Target, the regulatory protein zeste from Petrolisthes: MERTAPLSQTQRMALLNLIKERDSIVNNKSTAPVIIEAKKRTWEEIVVKFNALNPDQQPRSTKQLKRSYNHVKRKVKDEDREFKKKIKVTGGGCPPTAP

Starting design, a 79-residue minibinder: SLSYEERAELLKAILRRLIEAAKEIGFDALVKVSKEILSEVEAGGMSEAELSLAERKARNLTGVARAVKADQEEDARNQ

The two are predicted to dock like this:
Amino acid sequence: MERTAPLSQTQRMALLNLIKERDSIVNNKSTAPVIIEAKKRTWEEIVVKFNALNPDQQPRSTKQLKRSYNHVKRKVKDEDREFKKKIKVTGGGCPPTAP
Amino acid sequence: SLSYEERAELLKAILRRLIEAAKEIGFDALVKVSKEILSEVEAGGMSEAELSLAERKARNLTGVARAVKADQEEDARNQ
Repeated sequence: MERTAPLSQTQRMALLNLIKERDSIVNNKSTAPVIIEAKKRTWEEIVVKFNALNPDQQPRSTKQLKRSYNHVKRKVKDEDREFKKKIKVTGGGCPPTAP
Repeated sequence: SLSYEERAELLKAILRRLIEAAKEIGFDALVKVSKEILSEVEAGGMSEAELSLAERKARNLTGVARAVKADQEEDARNQ
């Protein structure tokens, strides 16, 4: 969205740390109603804590942070795939920079 | 410029409005944090740095409430 700047590297790390602390709920695959509700409450907590860490930065909604997390997950998967291709081609030479 | 006391009174008013806005959109975590900040301001004894931080947090969280409300309105329109 043109109105919202991408998260900085520092902001992305802060988001990832908040998610890591709550990984078992955020990344739970269950569709049980109690888990869906727990995910909603967990994301609300992440949003509040994220914005409180950076009160001078543009405020971010739940949807915006979820999109940022999805982009990071996608980017990591793509980089891992390209890393594996480079290892296969180079025969295990000097490894590329990992994410 | 506003005095410390005037800033504290304005901040309490902002937080009370923020709490009501957060309740209206069902954002319970925001209600909780905003009430915690309000309680700190009401207790008094905040340093200048603490008051300044609380002011910046309240401004930011007001923006969070607006952004979440806008998301909810967008979602309702797309149903």

The site runs along a target helix, from the charged K40, R41 and E44 past a hydrophobic patch at V47 and V48, then follows a loop (N54 to S61) to T62 and K63. The binder meets the helical stretch with helix 2 and the loop before it, and lays helix 3 along the target's loop. The structures here are computed, and every change in binding is a prediction rather than a measurement.

## Mutant 1: F27→M + V64→R

The starting sequence is the first working design. Its loop residue F27 rests against target E44, V47 and V48, while V64 in helix 3 meets target N51 and P59. The mutant underperforms badly in silico and yields no reliable bound structure. Arginine may be too large for the valine's space, though losing the aromatic ring could matter as much.

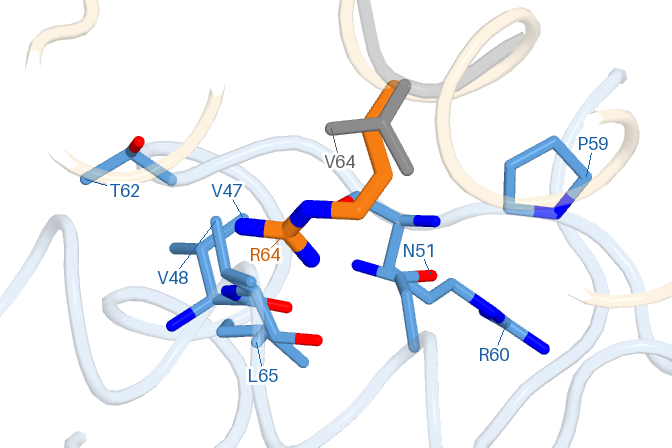
V64→R overlaid on the working design's pose, with the old side chain gray, the new one orange, and target residues including V48, N51 and P59 blue. Throughout, dashed lines are the polar contacts of just the one model drawn; the discussion ignores those that don't recur across predictions.

## Mutant 2: G26→Y + L53→I

G26 in the binder's loop only grazes target E44, and L53 in helix 3 grazes target P55. In silico, the pair underperforms. Y26 merely brushes target R41 and E44, I53 has no stable contact, and binder V64 loses target P59. The ring seems to add too little to offset looser packing along helix 3.

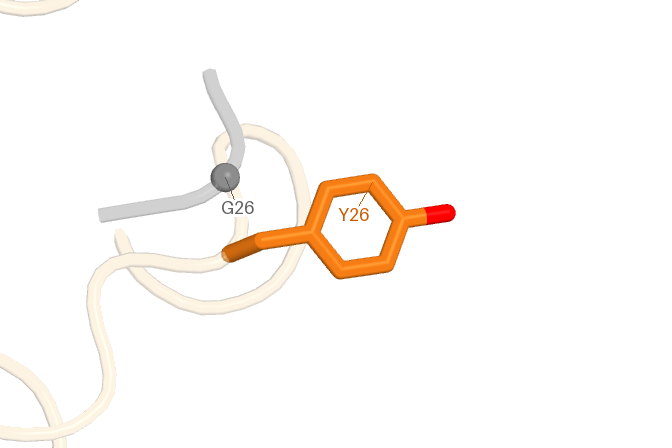
G26→Y, with no target residue near enough to draw.

## Mutant 3: F27→S + K57→R

F27 covers target E44, V47 and V48, and K57 in helix 3 lies against target P55. This one underperforms by a wide margin. Both new side chains make only glancing contact. Binder V64 gains target V48, but binder D71 and D75 lose their packing and salt bridge, respectively, with target K63. Serine is probably too small and polar to cover the valine patch.

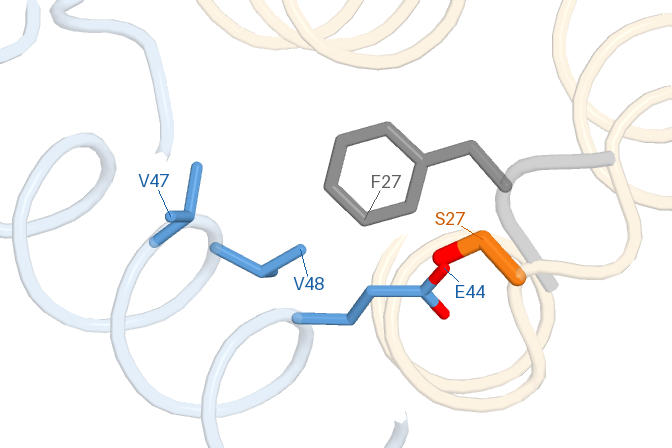
F27→S beside target E44, V47 and V48.

## Mutant 4: D28→Y + V68→P

D28 in helix 2 lightly touches target E44, and V68 in helix 3 sits against target S61. The result is severe underperformance in silico, with no dependable placement on the target. Proline is the natural suspect, since it lacks the backbone NH needed for helical hydrogen bonding.

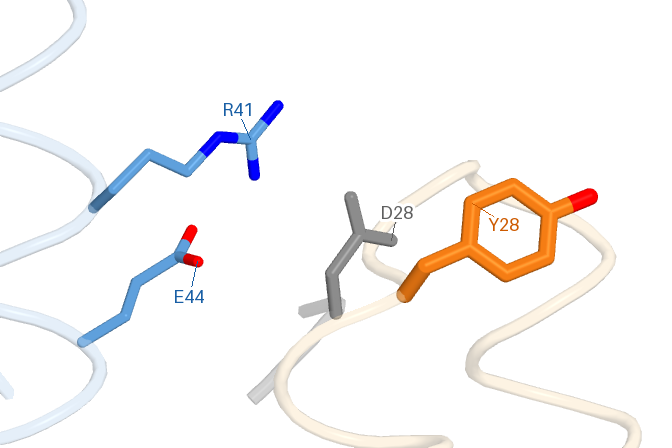
D28→Y overlaid on the working design's pose, near target R41 and E44.

## Mutant 5: A65→I + N78→D

Neither of these helix 3 residues has a lasting contact with the target. The mutant underperforms heavily. The replacements make no lasting contact either, and the only loss is between binder V64 and target P59, so the contacts do not explain a drop this large.

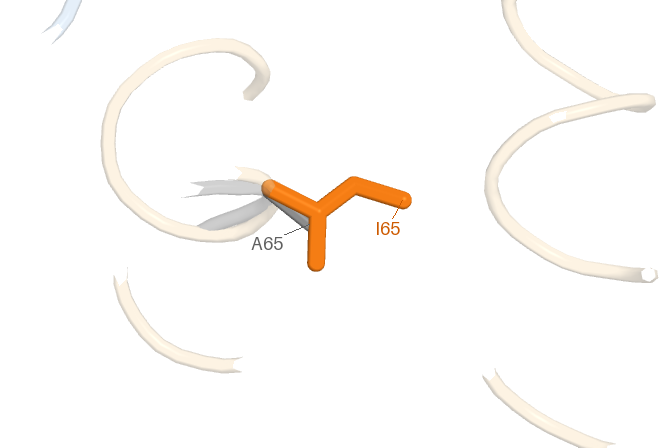
A65→I, with no target residue within drawing range.

## Mutant 6: L30→V + V68→Q

L30 in helix 2 leans on target V48, and V68 on target S61. Together the mutations underperform in silico. Q68 hydrogen-bonds to the side chain and backbone of target T62, but V30 hardly reaches target V48 and binder V64 loses target P59. The lost hydrophobic packing may outweigh the polar gain.

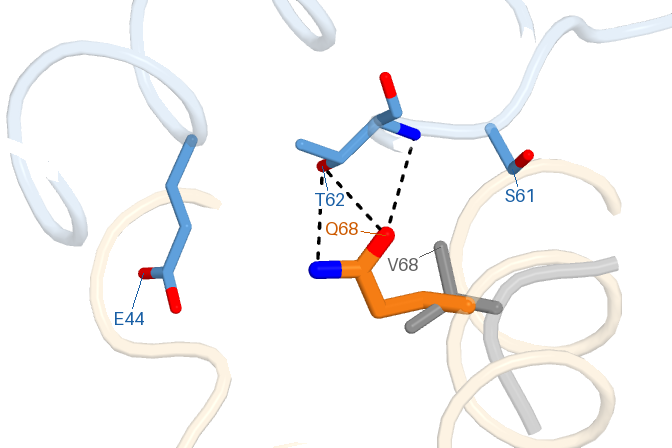
V68→Q with target E44, S61 and T62.

## Mutant 7: G26→Y + R56→I

G26 skims target E44, while R56 in helix 3 forms a salt bridge with target D56. The mutant underperforms the working design. Y26 still only skims, I56 lies against target P55 and D56, and binder N60 gains a hydrogen bond to the target's P55 backbone. Nonpolar contact is probably a poor substitute for the charge pair.

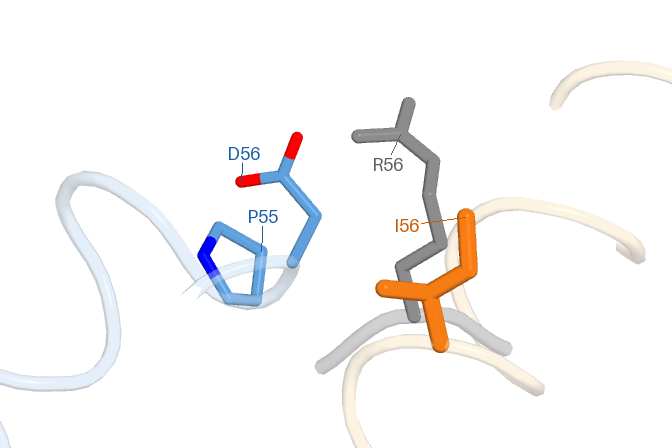
R56→I next to target P55 and D56.

## Mutant 8: L53→V + R56→N

L53 sits at the edge of target P55, and R56 pairs with target D56. In silico this underperforms sharply. Neither shorter side chain holds a contact, and binder K57 and V64 come off target P55 and P59. Hydrogen bonds appear at binder D28 and N60, but apparently cannot make up for the loosened hold on the target's loop.

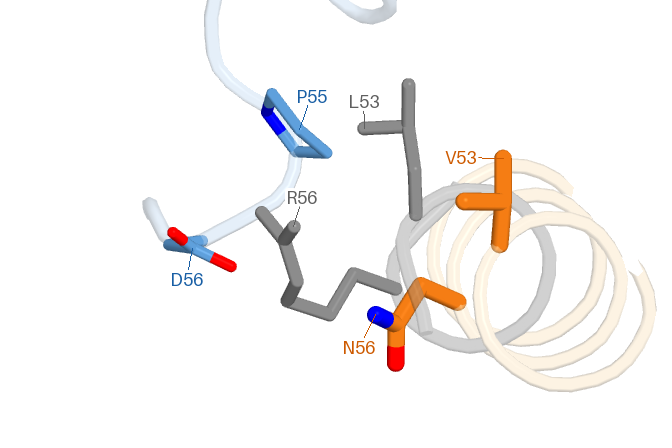
R56→N + L53→V with target P55 and D56.

## Mutant 9: A29→Y + V64→Q

A29 in helix 2 touches target E44, and V64 touches target N51 and P59. The combination underperforms by a long way. Y29 spreads over target E44, E45 and V48, Q64 hydrogen-bonds to target N51, and the binder's backbone gains bonds to target K40 and E44. However, binder V33 and K57 lose target V48 and P55. The bulkier residues may shift the binder out of a better fit.

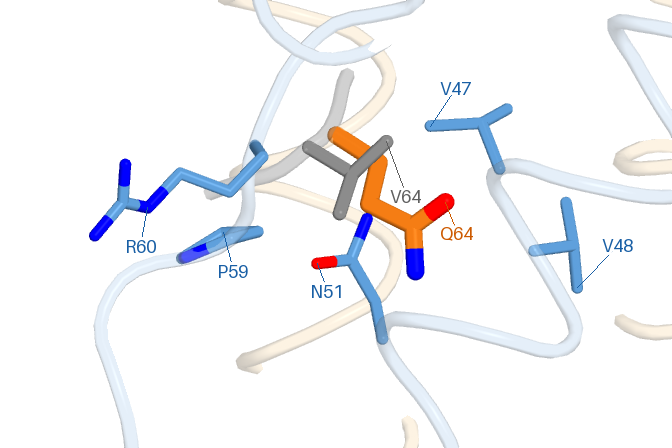
V64→Q among target V47, V48, N51, P59 and R60.

## Mutant 10: G26→D + E40→L

G26 has only a faint contact with target E44, and binder E40 in helix 2 has no steady partner. This mutant outperforms in silico and becomes the working design. D26 forms salt bridges and backbone hydrogen bonds with target K40 and R41. The backbone of binder D28 also bonds to target E44, and binder N60 to the target's P55 backbone. Matching an acid to this basic patch is the likely benefit, although L40, which stays off the target, could contribute indirectly.

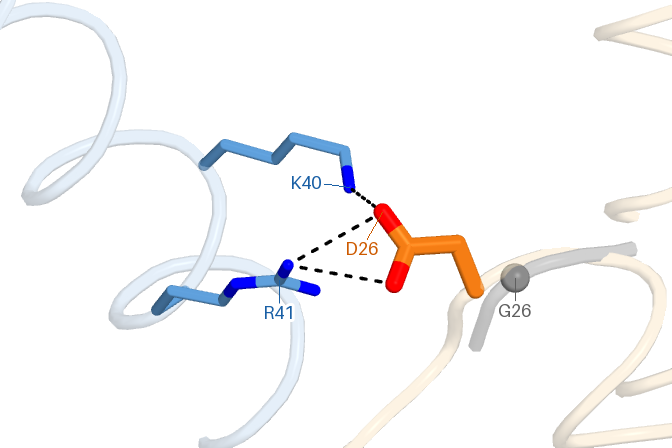
G26→D with target K40 and R41.

## Mutant 11: D28→Y + L61→F

D28 now has a salt bridge to target R41 and a backbone hydrogen bond to target E44, while L61 in helix 3 makes no stable contact. The pair outperforms the working design, and both mutations are kept. Y28 lies against target R41 and retains the backbone bond, and F61 reaches target V48, N51 and A52. Binder D26 gives up its backbone bond to target K40. The rings plausibly bury more surface, though their shares cannot be separated. Since D28→Y was also in mutant 4, suspicion there falls further on the proline.

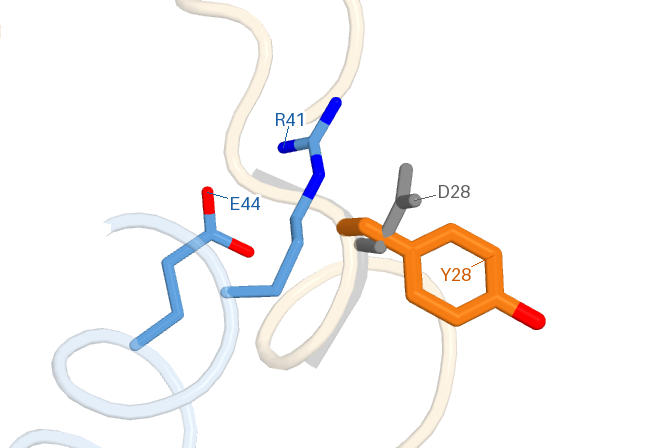
D28→Y with target R41 and E44.

## Mutant 12: V33→T + V64→D

V33 in helix 2 contacts target V48, and V64 contacts target N51 and P59. The mutant underperforms drastically in silico, leaving no trustworthy model of the complex. Both mutations put polar groups into packing positions, and burying aspartate's charge is likely to be especially costly.

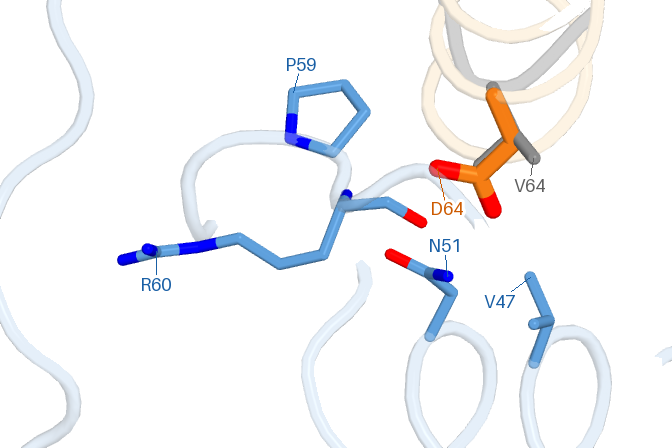
V64→D overlaid on the working design's pose, with target V47, N51, P59 and R60.

## Mutant 13: D26→N + G63→D

D26 pairs with target K40 and R41, and G63 in helix 3 just reaches target P59. Here the mutant underperforms greatly. N26 keeps a backbone bond to target R41 but no salt bridge, D63 presses against target P59, and binder Y28 and A29 lose their backbone bonds to target E44. Removing the charge at 26 and adding one beside a proline could each be responsible.

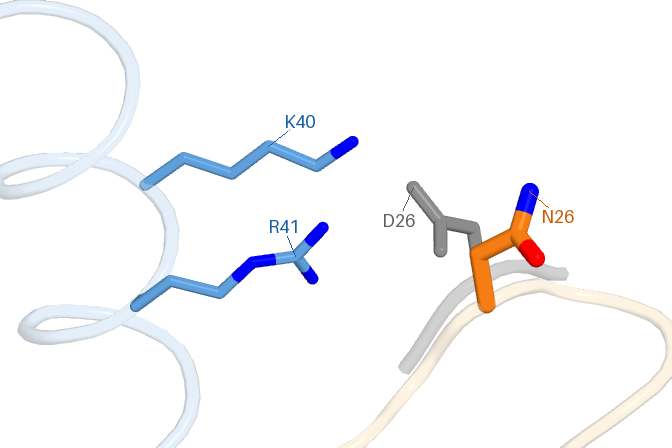
D26→N beside target K40 and R41.

## Mutant 14: R56→M + A67→V

R56 bridges to target D56, and A67 in helix 3 now only brushes target S61. In silico the mutant underperforms steeply, and its position on the target is uncertain. Methionine cannot form the salt bridge, and valine suits a helix less well than alanine, so both may hurt.

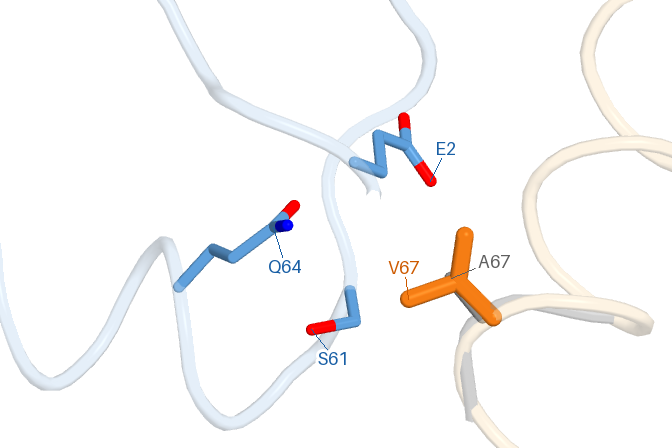
A67→V overlaid on the working design's pose, near target E2, S61 and Q64.

## Mutant 15: L30→F + R56→K

L30 rests on target V48, and R56 is paired with target D56. These mutations underperform. Yet F30 still meets target V48, and K56 keeps the salt bridge while lying against target P55 and D56. The contacts offer no clear reason for the decline.

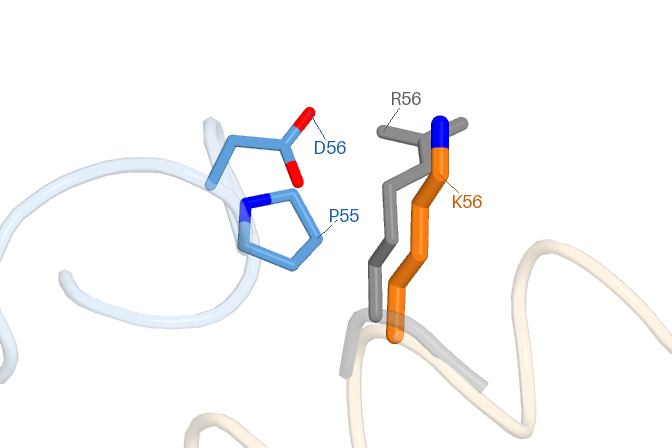
R56→K with target P55 and D56.

## Mutant 16: D26→Q + D71→Y

D26 engages target K40 and R41, while D71 in helix 3 hydrogen-bonds to target S61 and touches target K63. The mutant underperforms severely in silico, with no credible bound arrangement. Removing an acid from each end of the interface probably spoils the match to the target's basic residues.

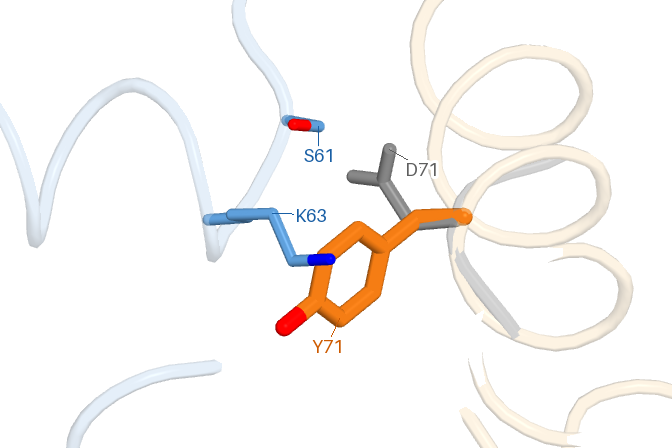
D71→Y overlaid on the working design's pose, beside target S61 and K63.

## Mutant 17: D26→E + F27→V

In the binder's loop, D26 pairs with target K40 and R41, and F27 covers target E44, V47 and V48. Changing them together underperforms. E26 keeps the charge but loses the salt bridges, V27 retains only target E44, and binder Y28 and A29 lose their backbone bonds to that glutamate. Side-chain length and shape seem to matter here along with chemical class.

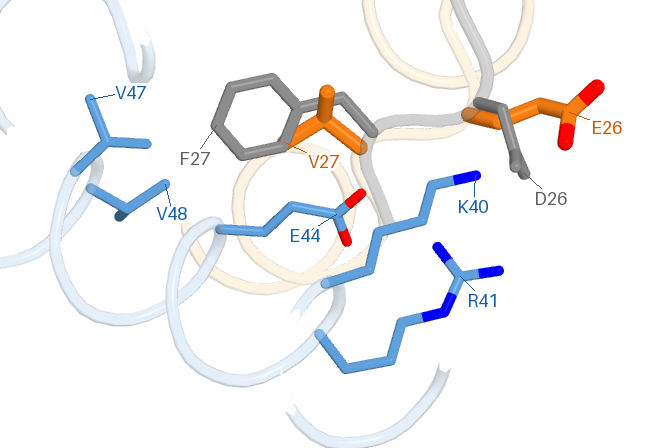
D26→E + F27→V with target K40, R41, E44, V47 and V48.

## Mutant 18: D26→G + V68→E

D26 holds salt bridges to target K40 and R41, and V68 touches target S61. In silico the mutant roughly ties with the working design, which stays as it is. G26 keeps only a backbone bond to target R41, while E68 stays against target S61 and hydrogen-bonds to the side chain and backbone of target T62. A gain at 68 may cancel a loss at 26, or the salt bridges may matter less than they appear to.

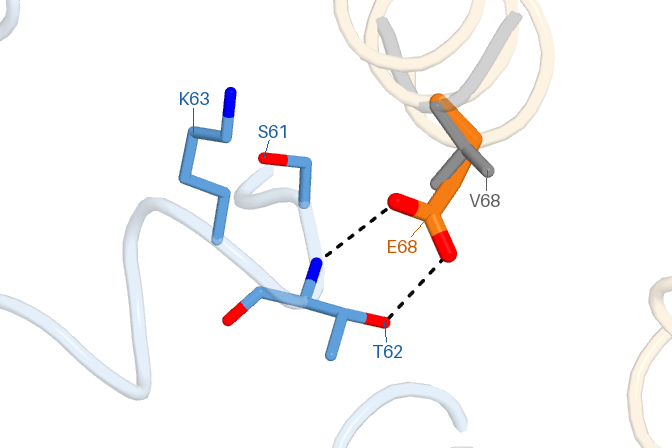
V68→E with target S61, T62 and K63.

## What the target wants

The best design carries G26→D + E40→L + D28→Y + L61→F. It far outperforms the start in silico, and its interface is predicted with confidence.

Best design: SLSYEERAELLKAILRRLIEAAKEIDFYALVKVSKEILSLVEAGGMSEAELSLAERKARNFTGVARAVKADQEEDARNQ

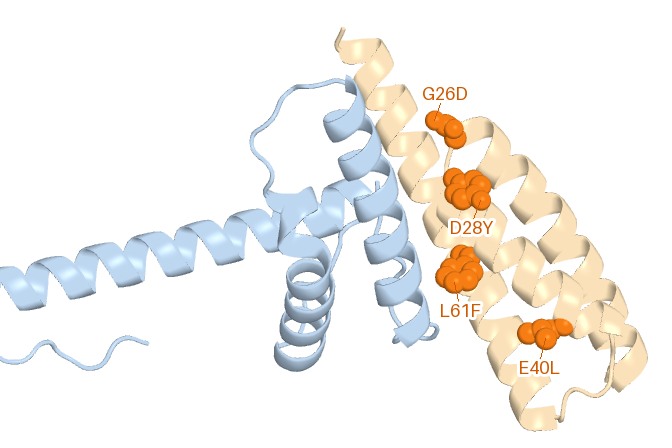
The whole final complex, with the target pale blue, the binder pale orange and the side chains that differ from the start as orange spheres.

The predictions favor a hydrophobic center with charged partners around it, although mutations always came in pairs, so individual roles are inferred. Binder F27, L30, V33 and F61 gather around target V48, with aromatic rings at 27 and 61, and a compact V64 fits against target N51 and P59.

At one end, the models favor aspartate at binder 26 facing target K40 and R41, with Y28 against that arginine and the backbone of 28 and 29 bonded to target E44. Along the target's loop, binder R56 pairs with target D56, binder K57 rests on target P55, and binder N60 bonds to the loop's backbone. At the other end, binder D71 and D75 complement target S61 and K63, and position 68 appears to accept glutamate as well as valine.

The predictions argue against trading away the ring at binder 27, putting polar or charged residues at 64, replacing R56, or placing proline within helix 3. They also caution against adding hydrogen bonds at the expense of existing packing on target V48, P55 and P59.